The target was a DUF4440 domain-containing protein from Pseudonocardiaceae.

Target sequence: MSDVPAEVQRLHRVLATWLGADCDPAVLTEFRDSHAEDFALITTEGAVLTAEELFTALAGAGNSAPGLAIEVDEIAIVAESPEFTVVRFREVHHHDGTSTTRRTTAVLRRTPDGLRWQHVHETAI

Starting nanobody, numbered sequentially rather than by an antibody scheme: EVQLVESGGGLVKPGGSLRLSCAASGFTFSDYNMAWFRQAPGKEREFVSAISRDGILLYARSVKGRFTISRDNAKNSLYLQMNSLRAEDTAVYYCAAQRSRDVLERILTQDYWGQGTLVTVSS

Folding the sequences together gives this model.
């Protein structure tokens, strides 16, 4: 029924591949194209990043963290309408023997061309 | 009061080398992850390299193999050895510090910034 849990998993695999492996530049393009033009991110530190700021930072950071892995679980649909889904999930980021955890709420917009990430708010746990 | 003061910038020909330094004060240096960022004219500030408090190294793809980050906790100093410099390395270079254990946060946000030092690579 819902394609949102699969999209959450897919996007985080794409991000981990970009940051954690030597990969085709198209991986970053795939990540960027998954987002609405007006996308914004609130980081675990509370910073607000525009789409442009986020993608510029990521473009310079390809394979900067070799072996980075991101696990996603506890995916729950918080609210849903024909145009939007609000989803909540947990992320565990692993790199060089260190793990960090966040709980994330996201707004995905349903468009004729598929799901687009409109907003992400992360809280460190 | 926290201060990060960069030095070592200048004009260099393509293929040359420079060594940047950042003197830190006002915090316990050994508790902080340190990083270098740069900003070319007309562009957003971008990640260059980071070294965690535990010595874990991160490098942007564009500088890996050419730049070496290091730190000296006894001198409260961060360094960036830049070799094989190219015209596209021209930028103001900023020292930055933060305490996050999260790799992504080290790339995306910083607690403290220096004022920057200009590196110009030109024939």
């Amino acid at each position: 029924m819902s394609d949102v849990p699969a999209e959450v998993q897919r996007l985080h695999r794409v991000l981990a591949t970009w940051l954690g492996a030597d990969c085709d530049p198209a991986v970053l393009t795939e990540f960027r194209d998954s987002h609405a033009e007006d996308f914004a991110l609130i980081t675990t530190e509370g910073a607000v990043l525009t789409a442009e700021e986020l993608f510029t930072a990521l473009a310079g950071a390809g394979n900067s963290a070799p072996g980075l892995a991101i696990e996603v679980d506890e995916i729950a649909i918080v609210a849903e309408s024909p145009e939007f889904t609000v989803v909540r999930f947990r992320e565990v980021h692993h790199h060089d023997g260190t793990s960090t955890t966040r709980r994330t709420t996201a707004v995905l917009r349903r468009t004729p061309d598929g799901l687009r990430w409109q907003h992400v708010h992360e809280t460190a746990i | 009061e926290v201060q990060l003061v960069e030095s070592g910038g200048g004009l260099v020909k393509p293929g040359g080398s420079l060594r940047l330094s950042c003197a830190a004060s006002g915090f316990t240096f050994s508790d902080y992850n340190m990083a270098w960022f740069r900003q070319a004219p007309g562009k957003e500030r971008e990640f260059v390299s980071a070294i965690s408090r535990d010595g874990i190294l991160l490098y942007a793809r564009s500088v890996k193999g050419r730049f070496t980050i290091s730190r000296d906790n006894a001198k409260n100093s961060l360094y960036l050895q830049m070799n094989s410099l190219r015209a596209e390395d021209t930028a103001v270079y900023y020292c930055a510090a933060q305490r996050s254990r999260d790799v992504l946060e080290r790339i995306l946000t910083q607690d403290y910034w220096g004022q920057g030092t200009l590196v110009t690579v030109s024939s």

All structures and effects on binding described here were computed, so they are plausible estimates rather than measurements.

## Mutant 1: E105→S

The change E105→S, in CDR3 of the binder, left predicted binding unchanged. The glutamate had hydrogen-bonded to target T43 and T44, but it also lay near the like charges of target E45 and E122. Serine removed that charge and hydrogen-bonded to T44 and E45, so reduced repulsion may have offset the loss of packing. The starting design remained the template, the best design so far and the basis for the next mutant.

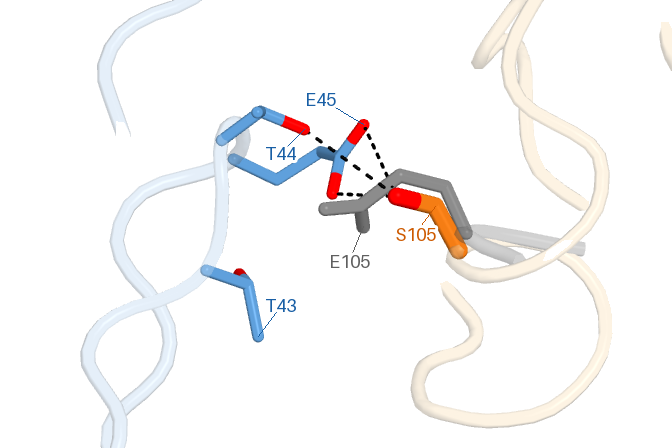
E105→S beside target T43, T44 and E45, with the old side chain in gray, the new one in orange and target residues in blue. Here and below, any dashes link polar atoms that lie close in one sampled model; a bond that most other predictions lack is treated as absent in the text.

## Mutant 2: I56→R

With I56→R in CDR2, the design ranked about the same as the template. Isoleucine had simply rested against target D96, whereas arginine formed a salt bridge with it and hydrogen-bonded to its backbone and to target T98. Elsewhere, binder R61 traded contact with target W18 for a salt bridge to D22. Polar interactions compete with water, which may explain the lack of gain. The change was not kept.

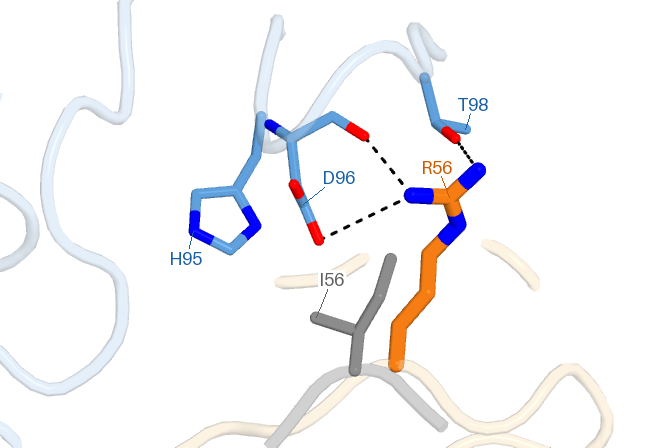
I56→R with target H95, D96 and T98.

## Mutant 3: T109→L

T109→L in CDR3 was expected to have little effect on affinity. Threonine had only grazed the target, and the larger, nonpolar leucine settled against target T43, A47 and L49. However, binder E105 lost its hydrogen bond to T43, possibly cancelling the benefit. The template stayed as it was.

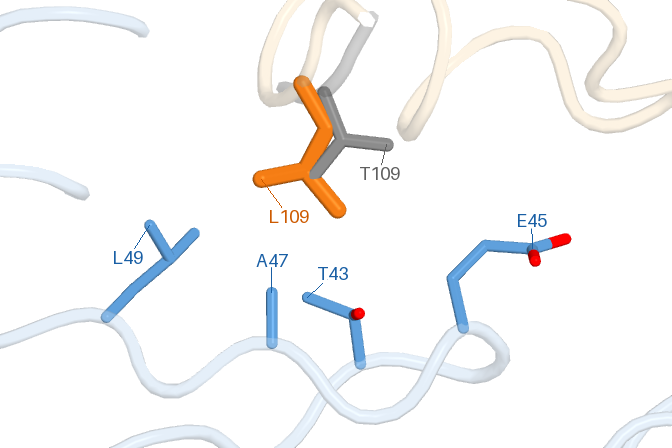
T109→L among target T43, E45, A47 and L49.

## Mutant 4: V103→I

The conservative CDR3 change V103→I made no appreciable difference to the ranking. Both side chains lay against target H95, and the extra carbon of isoleucine found no new partner. Valine was retained.

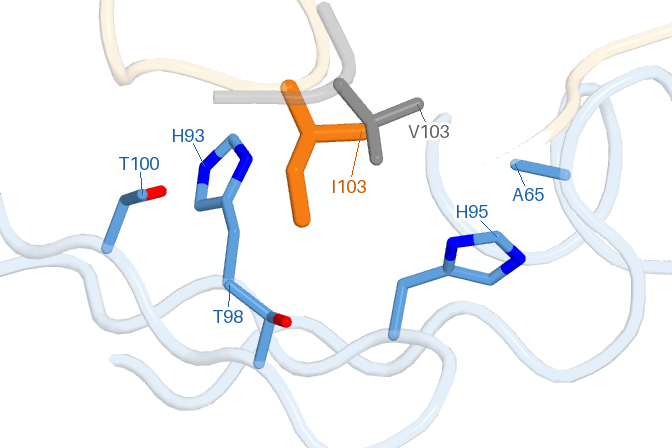
V103→I near target H93, H95 and T98.

## Mutant 5: D102→N + V103→Y + L104→H

Predicted binding was greatly reduced by D102→N + V103→Y + L104→H, and the mutant was discarded. In the template, binder D102 formed a salt bridge with target R102 and a hydrogen bond to target T100, while binder V103 met target H95 and binder L104 made only glancing contacts. The mutant could not be placed reliably on the target, so its contacts were unknown. Losing the charge or crowding CDR3 with aromatic rings could each have been responsible.

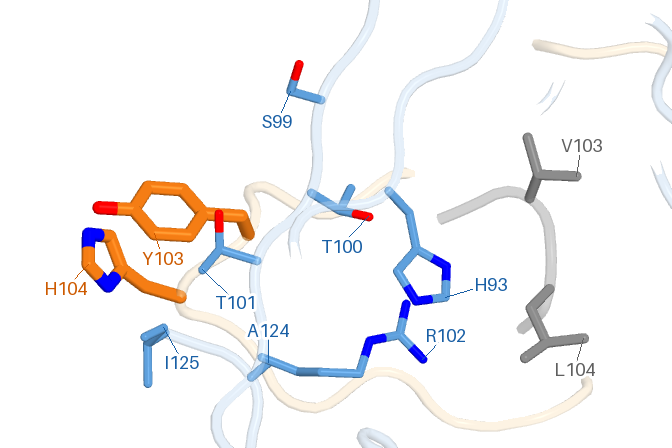
V103→Y + L104→H laid onto the template's pose, with target H93, T100, R102 and nearby residues.

## Mutant 6: D102→T

On its own, D102→T ranked worse and was not adopted. Threonine still touched target T100, but it lost the hydrogen bond to that residue and the salt bridge to target R102. Binder I107 gained contact with target A57, and binder E105 lost its bond to target T43. Because mutant 3 had tolerated that last loss, the likelier cause was removal of the acid facing the target's arginine.

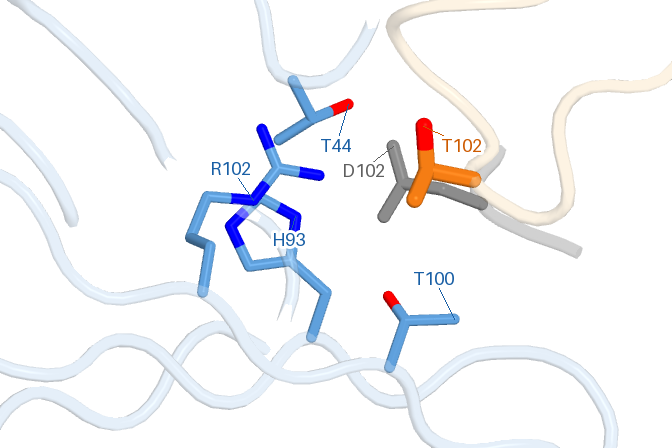
D102→T with target T44, H93, T100 and R102.

## Mutant 7: I56→R + Y59→T + S100→K

Combining I56→R + Y59→T + S100→K left predicted binding essentially unchanged. In CDR2, R56 again formed a salt bridge with target D96, and residue 59, previously in faint contact, made a backbone-to-backbone hydrogen bond with target S64. In CDR3, K100 lay against target E45 without forming a salt bridge, and binder E105 lost its bond to target T43. The added contacts brought no net advantage, so the template was retained.

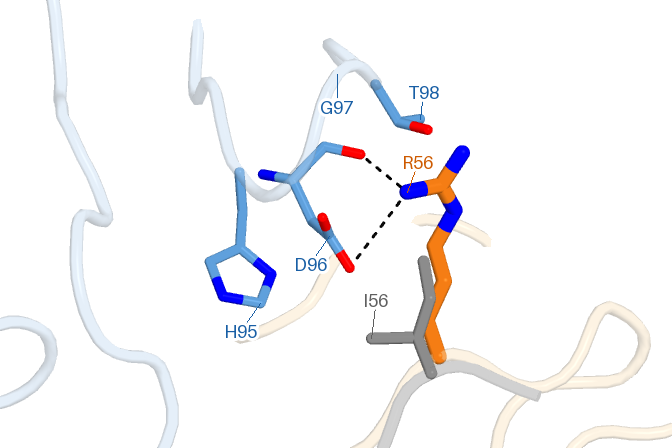
I56→R beside target H95, D96, G97 and T98.

## Mutant 8: S100→H

S100→H in CDR3 was expected to enhance affinity. Serine had only brushed target E45, whereas the histidine ring rested against it. Fuller contact may have helped, although lysine had reached the same residue in mutant 7, alongside other changes, with no overall gain. This mutant became the template.

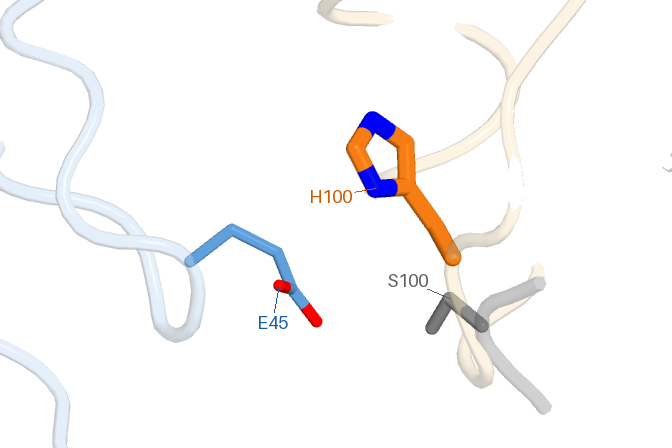
S100→H next to target E45.

## Mutant 9: I56→R + D102→E + R106→W

Predicted binding was improved by I56→R + D102→E + R106→W, and all three changes entered the template. R56 lay against target D96 and T98, which isoleucine had scarcely reached in the preceding template. E102 preserved the hydrogen bond to target T100 and the salt bridge to target R102, and its longer side chain also fitted closely against both. Neither arginine nor tryptophan at binder position 106 made lasting contact with the target. Nearby, binder L104 and I107 gained contacts with target L19 and A57, respectively.

A better-seated CDR3 was a plausible explanation, but no single change could be credited, and I56→R alone had been neutral earlier.

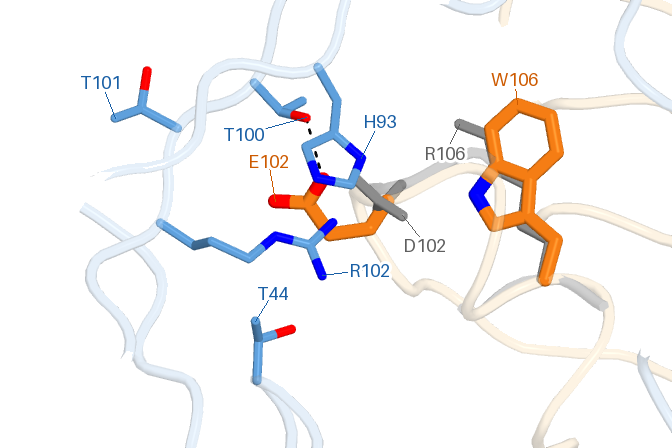
D102→E + R106→W with target T44, H93, T100, T101 and R102.

## Mutant 10: L58→F + Y59→S + E105→G

The mutant L58→F + Y59→S + E105→G ranked far worse than the new template and was dropped. In CDR2, F58 kept leucine's contacts with target S64 and A65 and added H95, while residue 59 remained peripheral. The conspicuous loss was in CDR3, where glycine gave up the glutamate's contact with target T43 and its hydrogen bonds to T44. Glycine might also have loosened the loop, though its effect was not isolated.

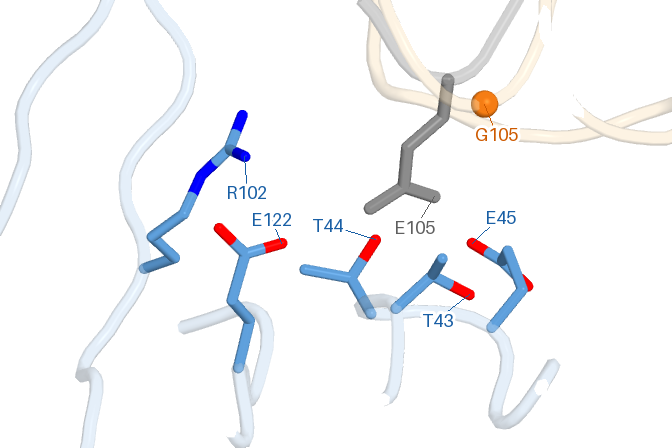
E105→G with target T43, T44, E45, R102 and E122.

## Mutant 11: L58→I + H100→D + T109→E

Together, L58→I + H100→D + T109→E were expected to reduce affinity sharply. I58 maintained the contacts with target S64 and A65. D100 hydrogen-bonded to target T44 but brought a negative charge close to target E45, and E109 left target L49 for T43 and E45. Binder E105 lost its hydrogen bonds to T44 and paired with target R102 instead, while framework residue F47 lost contact with target S64. Adding acids around an acidic target residue probably disturbed the loop's fit. None of the changes was kept.

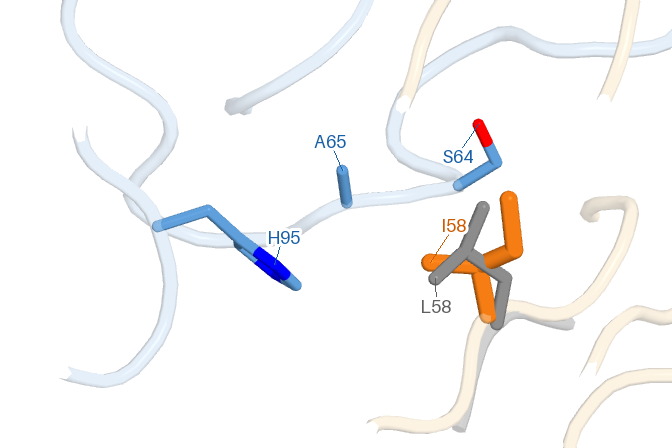
L58→I beside target S64, A65 and H95.

## Mutant 12: L58→T + Y59→F + L104→V

A large reduction in predicted binding followed L58→T + Y59→F + L104→V, so the template stood. T58 still met target S64 and A65, F59 stayed at the margin, and V104 still reached target L19. Binder E105 and I107 lost packing against target T43 and A57, respectively, while binder R61 gained contact with target W18. Shorter, β-branched replacements for the leucines may have fitted less snugly, but the contacts did not account for so large an effect.

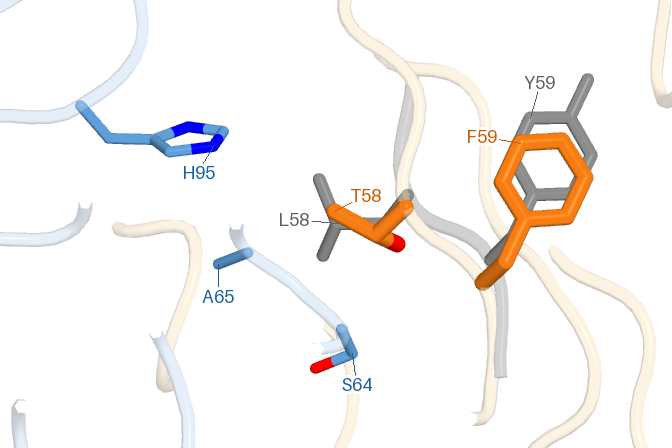
L58→T + Y59→F with target S64, A65 and H95.

## Mutant 13: E105→T

E105→T ranked worse, and glutamate was retained. Threonine only skimmed target T43 and T44, forfeiting the hydrogen bonds to the side chain and backbone of T44. Relief from the nearby negative charges evidently did not compensate. Serine, tolerated in the starting design, had still bonded to T44, which suggested that this hydrogen bonding mattered more than the charge of binder residue 105.

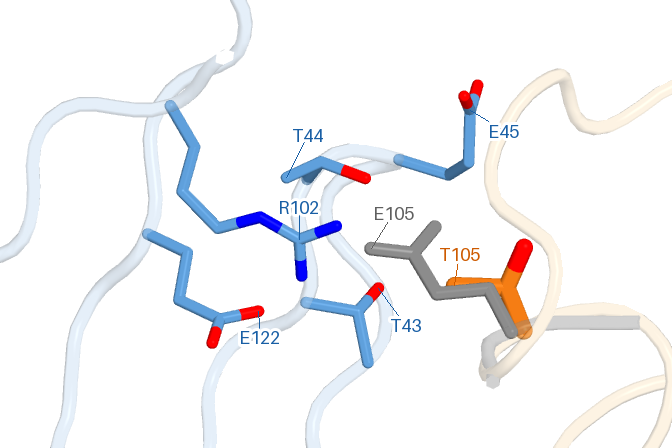
E105→T near target T43, T44, E45 and E122.

## Mutant 14: H100→S

The reversion H100→S improved predicted binding and gave a new template. Serine now sat against target E45, as histidine had. Binder E102 gained contact with target T44 and binder T109 with target A47, although binder F47 lost contact with target S64. This reversed the preference seen in mutant 8. The changes adopted in mutant 9 had perhaps reseated CDR3 so that the smaller residue fitted better, illustrating how the value of a side chain can depend on its neighbors.

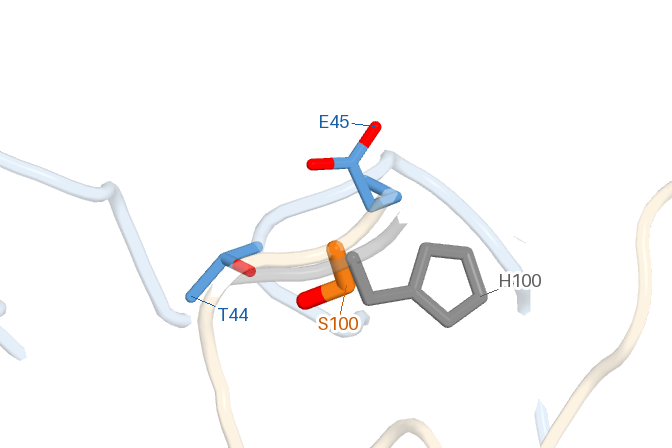
H100→S beside target T44 and E45.

## Mutant 15: E102→R

Reversing a charge with E102→R was expected to reduce affinity greatly. The new arginine reached target A124 and hydrogen-bonded to the backbone of target T101 and I125, but the salt bridge to target R102 gave way to a close approach of positive charges. Binder E105 paired with that target arginine and lost contact with T43, and binder L104 parted from target L19. As in mutant 6, the result pointed to a need for an acid at binder position 102. The change was rejected.

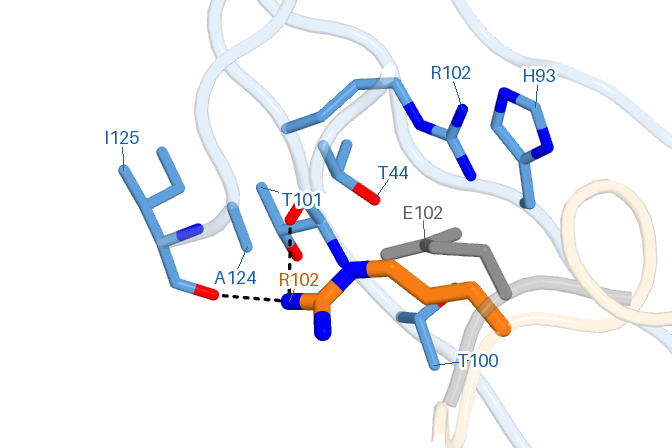
Binder E102→R with target T100, T101, R102, A124 and I125.

## Mutant 16: R56→A + S100→T + E105→A

With R56→A + S100→T + E105→A, the design ranked far worse and was set aside. A56 still touched target D96 but lost arginine's contact with target T98 and its hydrogen bond to the backbone of H95. The new threonine kept the contact with target E45, whereas A105 had no persistent partner. Binder residues 102, 104 and 109 also lost some packing. Losing the bonds to target T44 fitted the pattern of mutants 10, 11 and 13, although the other changes may have contributed.

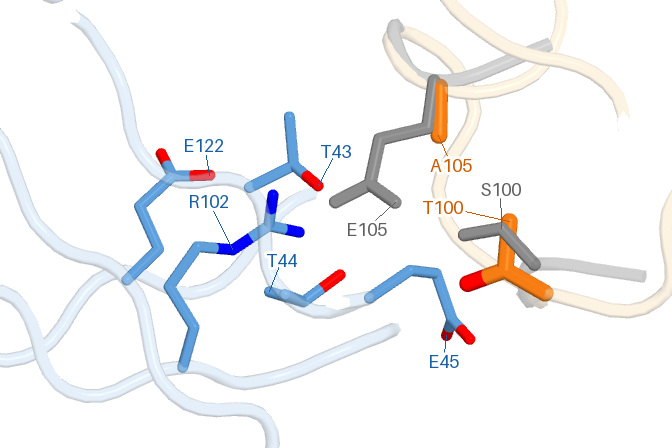
S100→T + E105→A with target T43, T44, E45, R102 and E122.

## Mutant 17: D54→Q

Predicted binding was unchanged by D54→Q in CDR2. Aspartate had made only slight contact with target T98, and glutamine made none consistently, so there was apparently little to lose. The change was not carried forward.

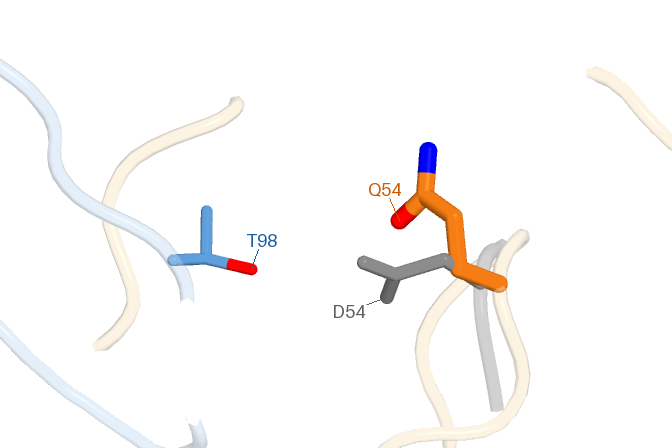
D54→Q with target T98.

## The resulting design

Mutant 14 was the best design overall. It ranked far better than the starting nanobody, and its interface was predicted with confidence. Because position 100 had returned to serine, it differed from the start only by I56→R + D102→E + R106→W.

Final sequence: EVQLVESGGGLVKPGGSLRLSCAASGFTFSDYNMAWFRQAPGKEREFVSAISRDGRLLYARSVKGRFTISRDNAKNSLYLQMNSLRAEDTAVYYCAAQRSREVLEWILTQDYWGQGTLVTVSS

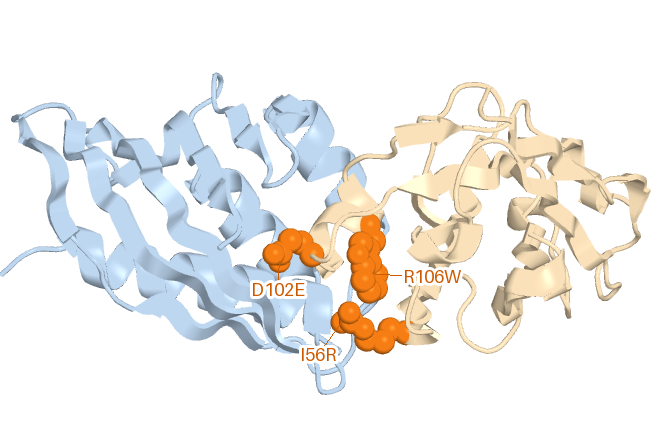
The whole final complex, with the target in pale blue, the binder in pale orange and the side chains that differ from the start as orange spheres.

The predictions favored a binder anchored by two polar positions in CDR3. Position 102 called for an acid, glutamate in the best design, to pair with target R102 and hydrogen-bond to target T100. Position 105 called for a side chain that hydrogen-bonded to target T44, as glutamate did and as serine did in the starting background.

Around these anchors, the best design placed nonpolar side chains against the target: binder V103 on H95, L104 on L19, I107 on A57 and A61, L108 on L49 and L54, and L58 on S64 and A65. Serine was preferred to histidine at binder position 100 in the final background. Binder R56, beside target D96, and W106 belonged to the favored combination, though neither was shown to help alone.

The predictions argued against a neutral or positive residue at binder position 102 and against any residue at 105 that let go of target T44. Less certainly, since these were tested only in combination, they also disfavored extra acids near target E45, aromatic rings at binder positions 103 and 104, and shorter replacements for binder L58 and L104.